Side-chain replacements in a minibinder against an endonuclease domain-containing protein

The target is an endonuclease domain-containing protein from Alphaproteobacteria.

Target sequence: MRQTQSVAETVLWERLRRNQLNGWGFRRQAPLGGYVVDFLCHKPALIVEVDGAAHDDEEQKTFDAARTAKLEELGYLVIRVREHVVRDGVEHVLAWVARVGALVLETKFVPVLLRRMDSVPLP

Starting binder sequence: SMATVRLLYKLVDEAYEIIKRLIEKFRAFVREVERKGPGEDAEEDLKEIARLQKILMRLIRALVDAPSATVKLEEKLQ

Here is the predicted structure of the unmutated complex.
């Protein structure tokens, strides 16, 4: 079981490392907001987590919800993928992460008022 | 299984395309606000941009959660 989680995480890391996915800089086991997340990317602001088999433990569910809420409060979108999904189809997972990340980048916006305050010459 | 994985991500493809089109419309609105520049409408336009961005992020979050939630439900119902 624990070996299985490590395998799935390793499979995904080998495809994310060294900016392989769209040039995006993922880090493994990265600290953020008092938590350690499986894979962290700052731009796009993404977290990817590989979840083991479901455990219907109410304390674990509460911890996961609070963790997700905190990470989202910090501006990160959390993508959770079951480990068997990674093992069975890592290419689909990578394509999905890439598509979601592109959506995240396309929705970010710096308010027009900031541009007014900073006066930028026309191109 | 690979068949299950393939089916799950195929099922969300339509929702992805809809959200992608909504994002394109949102970006066009942002570009129009930027083209107008400062003025009496700027504060209202910025509030609307913020509101629309929140809605879009909620839609993206729901889209991202759907495959995992579906797998978890399938596991529980077996």
């Amino acid at each position: 079981m624990r070996q299985t989680q490590s395998v799935a995480e390793t499979v995904l890391w080998e495809r994310l490392r060294r900016n392989q996915l769209n040039g995006w800089g993922f880090r493994r086991q990265a600290p953020l907001g008092g938590y350690v997340v499986d894979f962290l990317c700052h731009k796009p602001a993404l977290i990817v987590e590989v979840d083991g088999a479901a455990h219907d433990d109410e304390e674990q569910k509460t911890f996961d919800a609070a963790r997700t809420a905190k990470l989202e409060e910090l501006g990160y979108l959390v993508i959770r993928v079951r480990e068997h999904v990674v093992r069975d189809g890592v290419e689909h997972v990578l394509a999905w992460v890439a598509r979601v990340g592109a959506l995240v980048l396309e929705t970010k916006f710096v308010p027009v008022l900031l541009r007014r305050m900073d006066s930028v010459p026309l191109p | 299984s690979m068949a299950t994985v393939r089916l799950l991500y195929k099922l969300v493809d339509e929702a992805y395309e809809i959200i992608k089109r909504l994002i394109e419309k949102f970006r066009a609105f942002v570009r129009e606000v930027e083209r107008k520049g400062p003025g009496e409408d700027a504060e209202e336009d910025l509030k609307e941009i913020a509101r629309l961005q929140k809605i879009l992020m909620r839609l993206i979050r729901a889209l991202v959660d759907a495959p995992s939630a579906t797998v978890k439900l399938e596991e529980k119902l077996q």

All structures and changes in binding described here are computed predictions, and none has been measured in the laboratory.

The first round changes Pro38 to Glu in the loop between the binder's two helices, and is predicted to make the binder far superior to the starting design. The proline lies against target Arg116, whereas the glutamate only grazes target Leu113. Elsewhere, binder Lys20, Arg27 and Leu46 gain contacts with target Leu103, Phe109 and Leu114, respectively. Removing a rigid proline may let the helices settle more favorably. The replacement is kept.

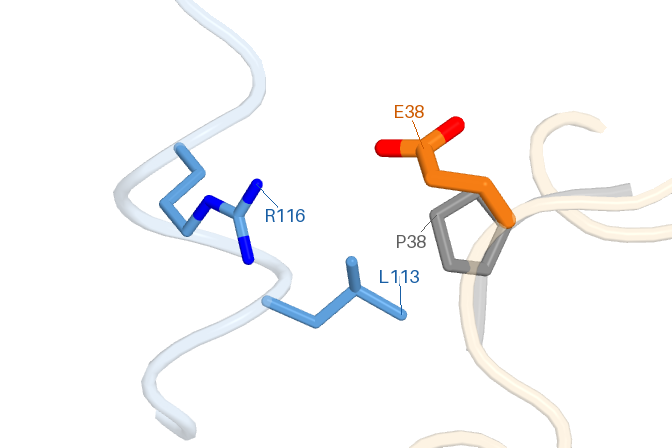
Pro38 to Glu, with the old side chain in gray, the new one in orange, and target Leu113 and Arg116 in blue. Each close-up shows one of several predicted models, with close polar atoms joined by dashes; some don't hold up in repeat predictions, and the text doesn't count them.

If Leu46 to Glu is then applied in the binder's second helix, binding is expected to go down. Both side chains sit against target Leu113, Leu114 and Met117, and a carboxylate probably pays for shedding water among such nonpolar neighbors. A new salt bridge from binder Glu38 to target Arg116 does not make up the difference, and Leu46 stays.

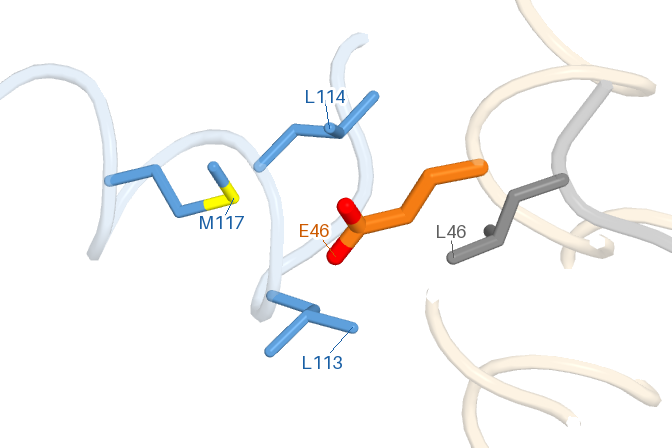
Leu46 to Glu beside target Leu113, Leu114 and Met117.

With Lys20 to Trp in the first helix, the binder is predicted to bind about as avidly as the best design so far. Lysine touches target Leu103, while the broad indole also covers Ala102 and Glu106, and binder Ile19 reaches target Leu103 too. The wider contact brings no evident benefit, so Lys20 is retained.

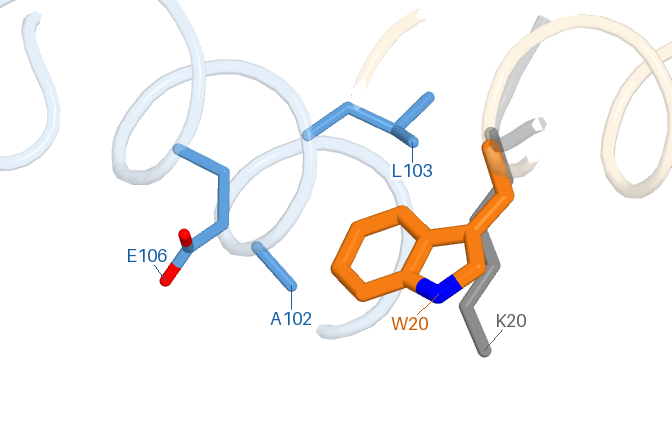
Lys20 to Trp with target Ala102, Leu103 and Glu106.

For Ile23 to Val, also in the first helix, predicted binding is higher. Isoleucine meets target Leu103 and Glu106, and the shorter valine keeps only Glu106. Near the start of the helix, however, binder Val5, Leu8 and Tyr9 pick up target Gly89, Val85 and Val93, while binder Leu46 lets go of target Leu113. Trimming the side chain may allow the helix to seat differently along its length. Val23 is carried forward with Glu38.

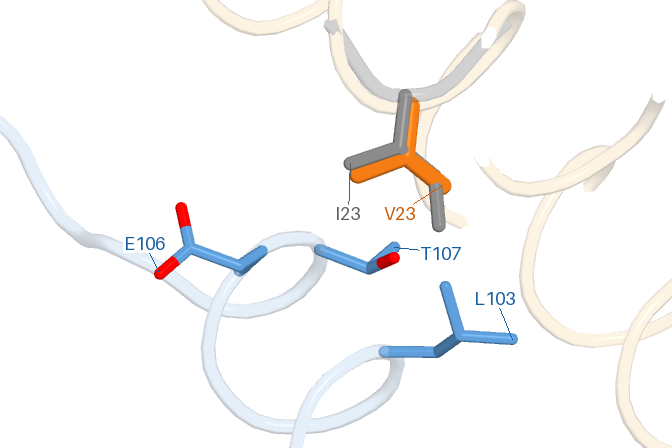
Ile23 to Val near target Leu103, Glu106 and Thr107.

In terms of modelled binding, Met2 to Phe at the start of the first helix makes the binder inferior to the best design so far. Methionine brushes target Asp88 and His92, and phenylalanine only Asp88. The contacts just gained by binder Val5, Leu8 and Tyr9 disappear, although others form at target Val110 and Val112. The rigid ring may unsettle this end of the helix, and it is not adopted.

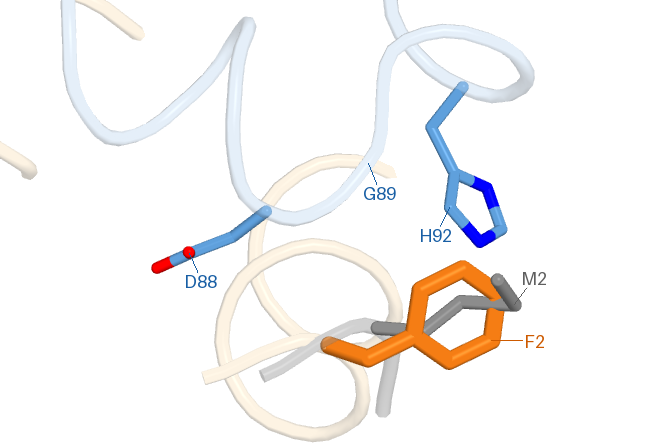
Met2 to Phe alongside target Asp88, Gly89 and His92.

If Phe26 to Trp in the first helix and Glu75 to Lys in the second are applied together, binding is predicted to fall sharply. Tryptophan rests on target Thr107, as phenylalanine does. The charge reversal trades a salt bridge to target Arg82 and a hydrogen bond to His84 for a salt bridge to target Asp56. The binder shifts, and its Ser1 and Val5 lose contacts. Either the larger ring or the lost polar pairing could be responsible, and both replacements are dropped.

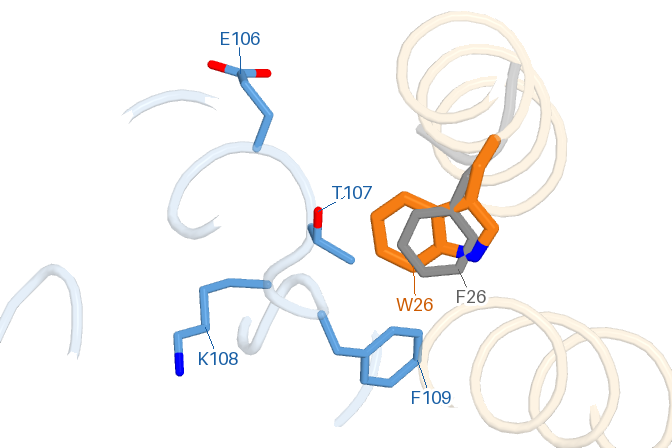
Phe26 to Trp with target Glu106, Thr107, Lys108 and Phe109.

The binder with Phe26 to Met alone is expected to bind far less avidly than the best design so far. The ring's contact with target Thr107 is lost, and methionine finds no lasting partner. Again the binder moves, with its Ser1 and Val5 leaving target Asp88. The particular shape of the phenyl ring may help set the orientation of the helix, so Phe26 stays.

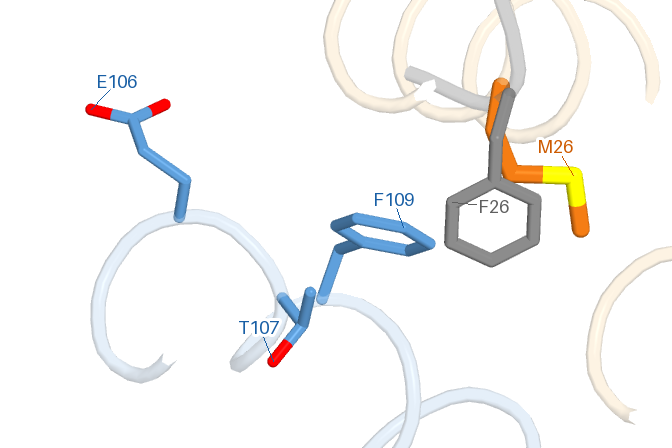
Phe26 to Met near target Glu106, Thr107 and Phe109.

For Val5 to Ile in the first helix, combined with Leu63 to Tyr in the second, computed binding is lower. Valine nestles among target Val85, Asp88, Gly89 and His92, but isoleucine retains only Val85, and binder Ser1, Leu8 and Tyr9 lose contacts as well. Tyrosine keeps leucine's contact with target Trp96 and adds Val100 and Leu103. Extra bulk at either site might lift the binder's amino end, but the two effects cannot be separated. Neither replacement is kept.

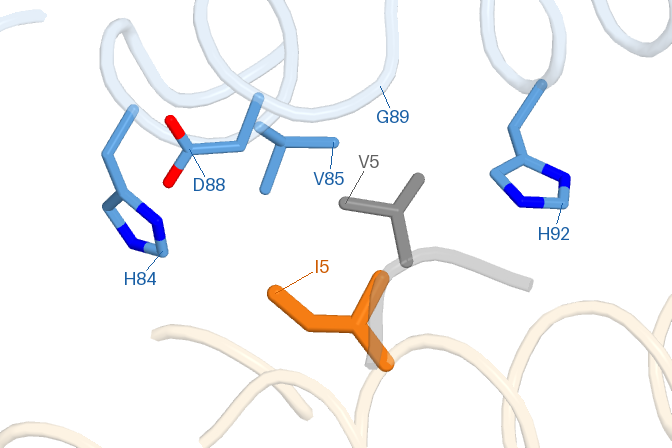
Val5 to Ile among target His84, Val85, Asp88, Gly89 and His92.

Arg61 to Leu, in the second helix, is predicted to leave the binder far inferior to the best design so far. Arginine lies along target Glu72 and Leu77 and forms a salt bridge with the glutamate. Leucine preserves only the nonpolar contact with Leu77, and binder Ser1 and Val5 also lose contacts. The charge pair appears to be the valuable part, and Arg61 remains.

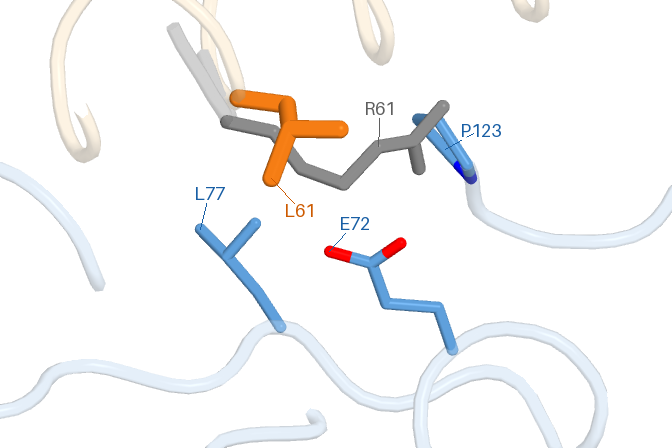
Arg61 to Leu with target Glu72, Leu77 and Pro123.

If Lys76 to Asp is applied near the end of the second helix, modelled binding stays about flat. Lysine forms a salt bridge with target Asp56, while aspartate has no persistent contact. Binder Lys72 takes over the pairing with Asp56, and binder Ser68 gains a hydrogen bond to the backbone of target Arg80, which may offset the losses here and at binder Ser1 and Val5. Lys76 is left in place.

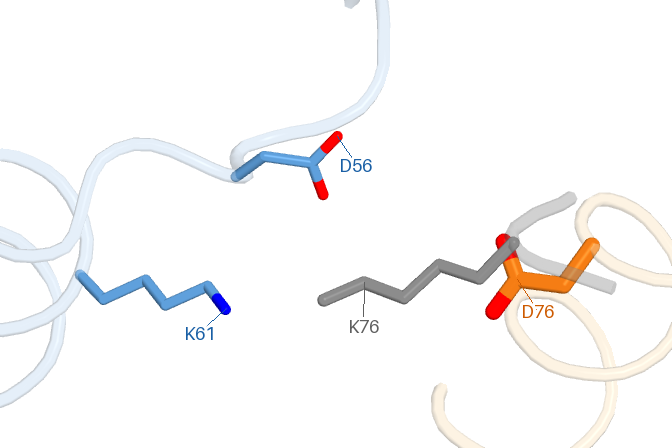
Lys76 to Asp near target Asp56 and Lys61.

With Gln53 to Trp in the second helix, the binder is predicted to bind much less avidly than the best design so far. Glutamine makes a hydrogen bond to the backbone of target Thr107. Tryptophan instead spreads over target Thr107, Val110 and Pro111, and the binder changes position. Added nonpolar surface seems a poor substitute for a well-placed hydrogen bond, and the replacement is discarded.

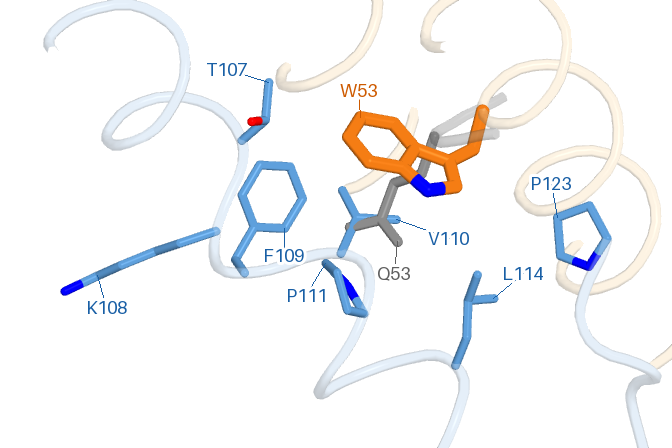
Gln53 to Trp with the target stretch from Thr107 to Pro111.

For Leu8 to Tyr in the first helix, predicted binding is lower. Leucine leans on target Val85, but tyrosine holds no stable contact, and binder Val5 and Tyr9 lose contacts with target Asp88, Gly89 and Val93. The longer, more polar ring probably fits poorly beside the small target valine. Leu8 stays.

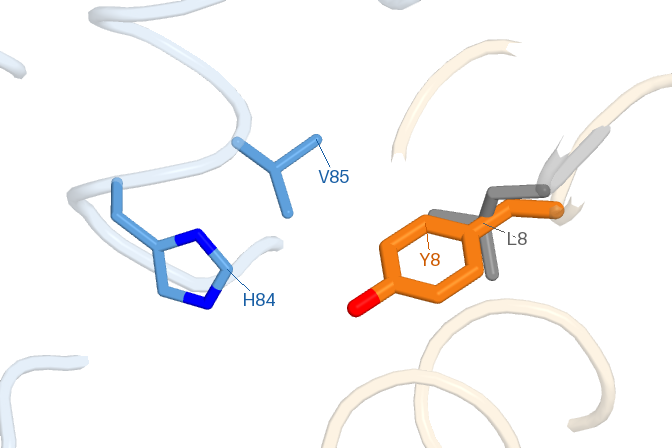
Leu8 to Tyr beside target His84 and Val85.

In terms of computed binding, Leu46 to Met puts the binder on par with the best design so far. Methionine keeps leucine's contacts with target Leu114 and Met117 and also reaches Leu113. Taken with the earlier glutamate, this suggests that nonpolar character matters more here than exact shape. The leucine is retained.

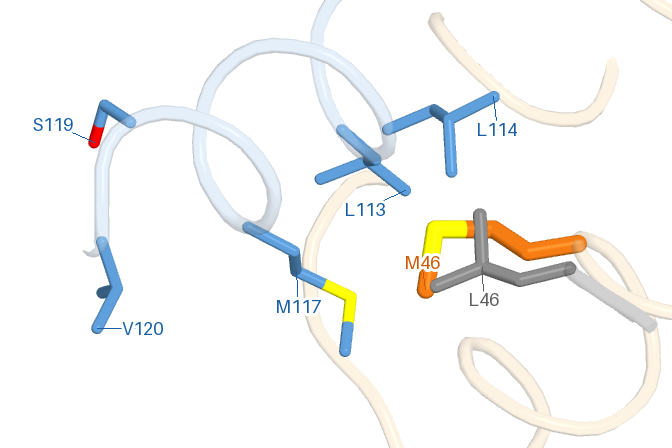
Leu46 to Met among target Leu113, Leu114, Met117, Ser119 and Val120.

If Lys72 to Arg is applied in the second helix, binding is expected to stay roughly level. Lysine lies against target Arg82. Arginine forms a salt bridge with target Asp56 but holds its positive charge near Arg82, so attraction and repulsion may cancel. The replacement is not carried forward.

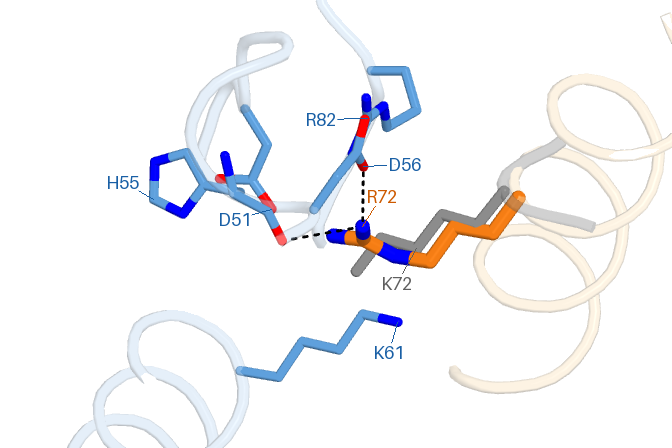
Lys72 to Arg with target Asp51, His55, Asp56, Lys61 and Arg82.

The binder with Val23 to Leu in the first helix and Ile60 to Phe in the second is predicted to bind far less avidly than the best design so far. Position 23 moves from target Glu106 to Thr107, and phenylalanine adds target Val100 and Val104 to isoleucine's contacts with Leu77 and Leu103. The binder shifts, losing contacts at its Ser1, Leu8 and Tyr9. Crowding in the middle of the interface is plausible, though neither replacement can be singled out. Both are set aside.

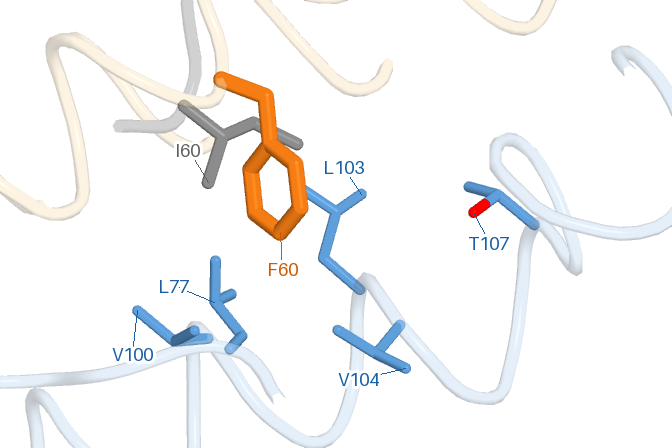
Ile60 to Phe among target Leu77, Val100, Leu103, Val104 and Thr107.

For Ile49 to Val in the second helix, modelled binding is about steady. Isoleucine only skims target Leu114, valine makes no regular contact, and binder Glu34 parts from target Pro111. Such a marginal contact apparently costs little to lose. Ile49 remains.

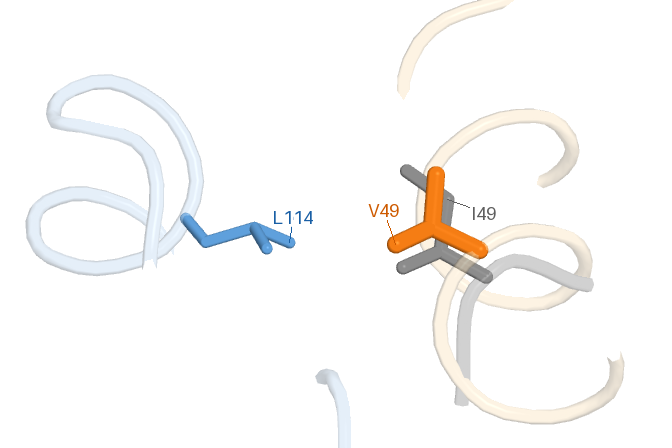
Ile49 to Val near target Leu114.

Gln53 to Leu is predicted to make the binder far inferior to the best design so far. The variant cannot be placed reliably on the target, so its contacts are unknown. Leucine is close to glutamine in size but cannot make its side-chain hydrogen bond to the backbone of target Thr107. Together with the tryptophan result, this points to the amide as the important feature, and Gln53 stays.

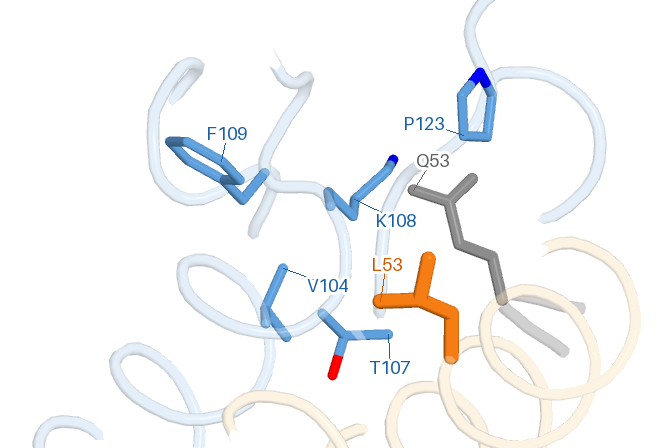
Gln53 to Leu, superimposed on the earlier design's pose, with target Val104, Thr107, Lys108, Phe109 and Pro123.

If Tyr16 to Phe in the first helix and Pro67 to Lys in the second are applied together, binding is predicted to go up. Their partners are unchanged, with position 16 against target Arg99 and Leu103 and position 67 against target Trp96. The binder shifts, however, so that its Phe26 and Val30 meet target Val110 and its Glu34 meets target Val112, while its Ser1 and Val5 lose contacts. Removing a proline may regularize the helix, and removing a hydroxyl may suit the nearby target leucine, but neither is tested alone. Both replacements are kept.

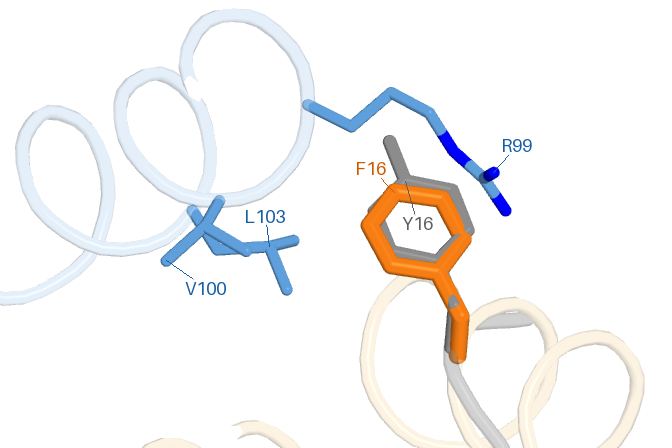
Tyr16 to Phe beside target Arg99, Val100 and Leu103.

The best design overall carries Tyr16 to Phe, Ile23 to Val, Pro38 to Glu and Pro67 to Lys. It is predicted to bind far better than the starting design, and its interface is modelled with confidence.

Final binder sequence: SMATVRLLYKLVDEAFEIIKRLVEKFRAFVREVERKGEGEDAEEDLKEIARLQKILMRLIRALVDAKSATVKLEEKLQ

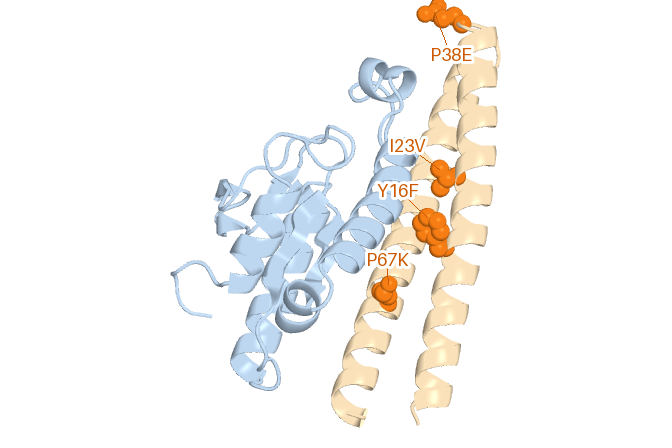
The whole final complex, with the target in pale blue, the binder in pale orange, and side chains that differ from the start as orange spheres.

The predictions favor a binder that covers target Trp96, Val100, Leu103, Val104 and Thr107 with a nonpolar face, supplied here by binder Val12, Phe16, Leu56, Met57, Ile60, Leu63 and Val64. On the binder they also favor a small valine at position 23, phenylalanine at 26, and leucine or methionine at 46. The best-supported polar anchors are binder Gln53, bonded to the backbone of target Thr107, and binder Arg61, paired with target Glu72. Binder Asp13 and Glu75 also pair with target Arg99 and Arg82, though neither is tested separately. Both binder prolines are gone from the best design, with the clearer evidence at position 38.

The predictions disfavor exchanging either anchor for a nonpolar side chain, placing a carboxylate at position 46, or introducing aromatic rings at positions 2 and 8. Enlarging side chains merely to touch more of this target brings no predicted gain in any round that does so.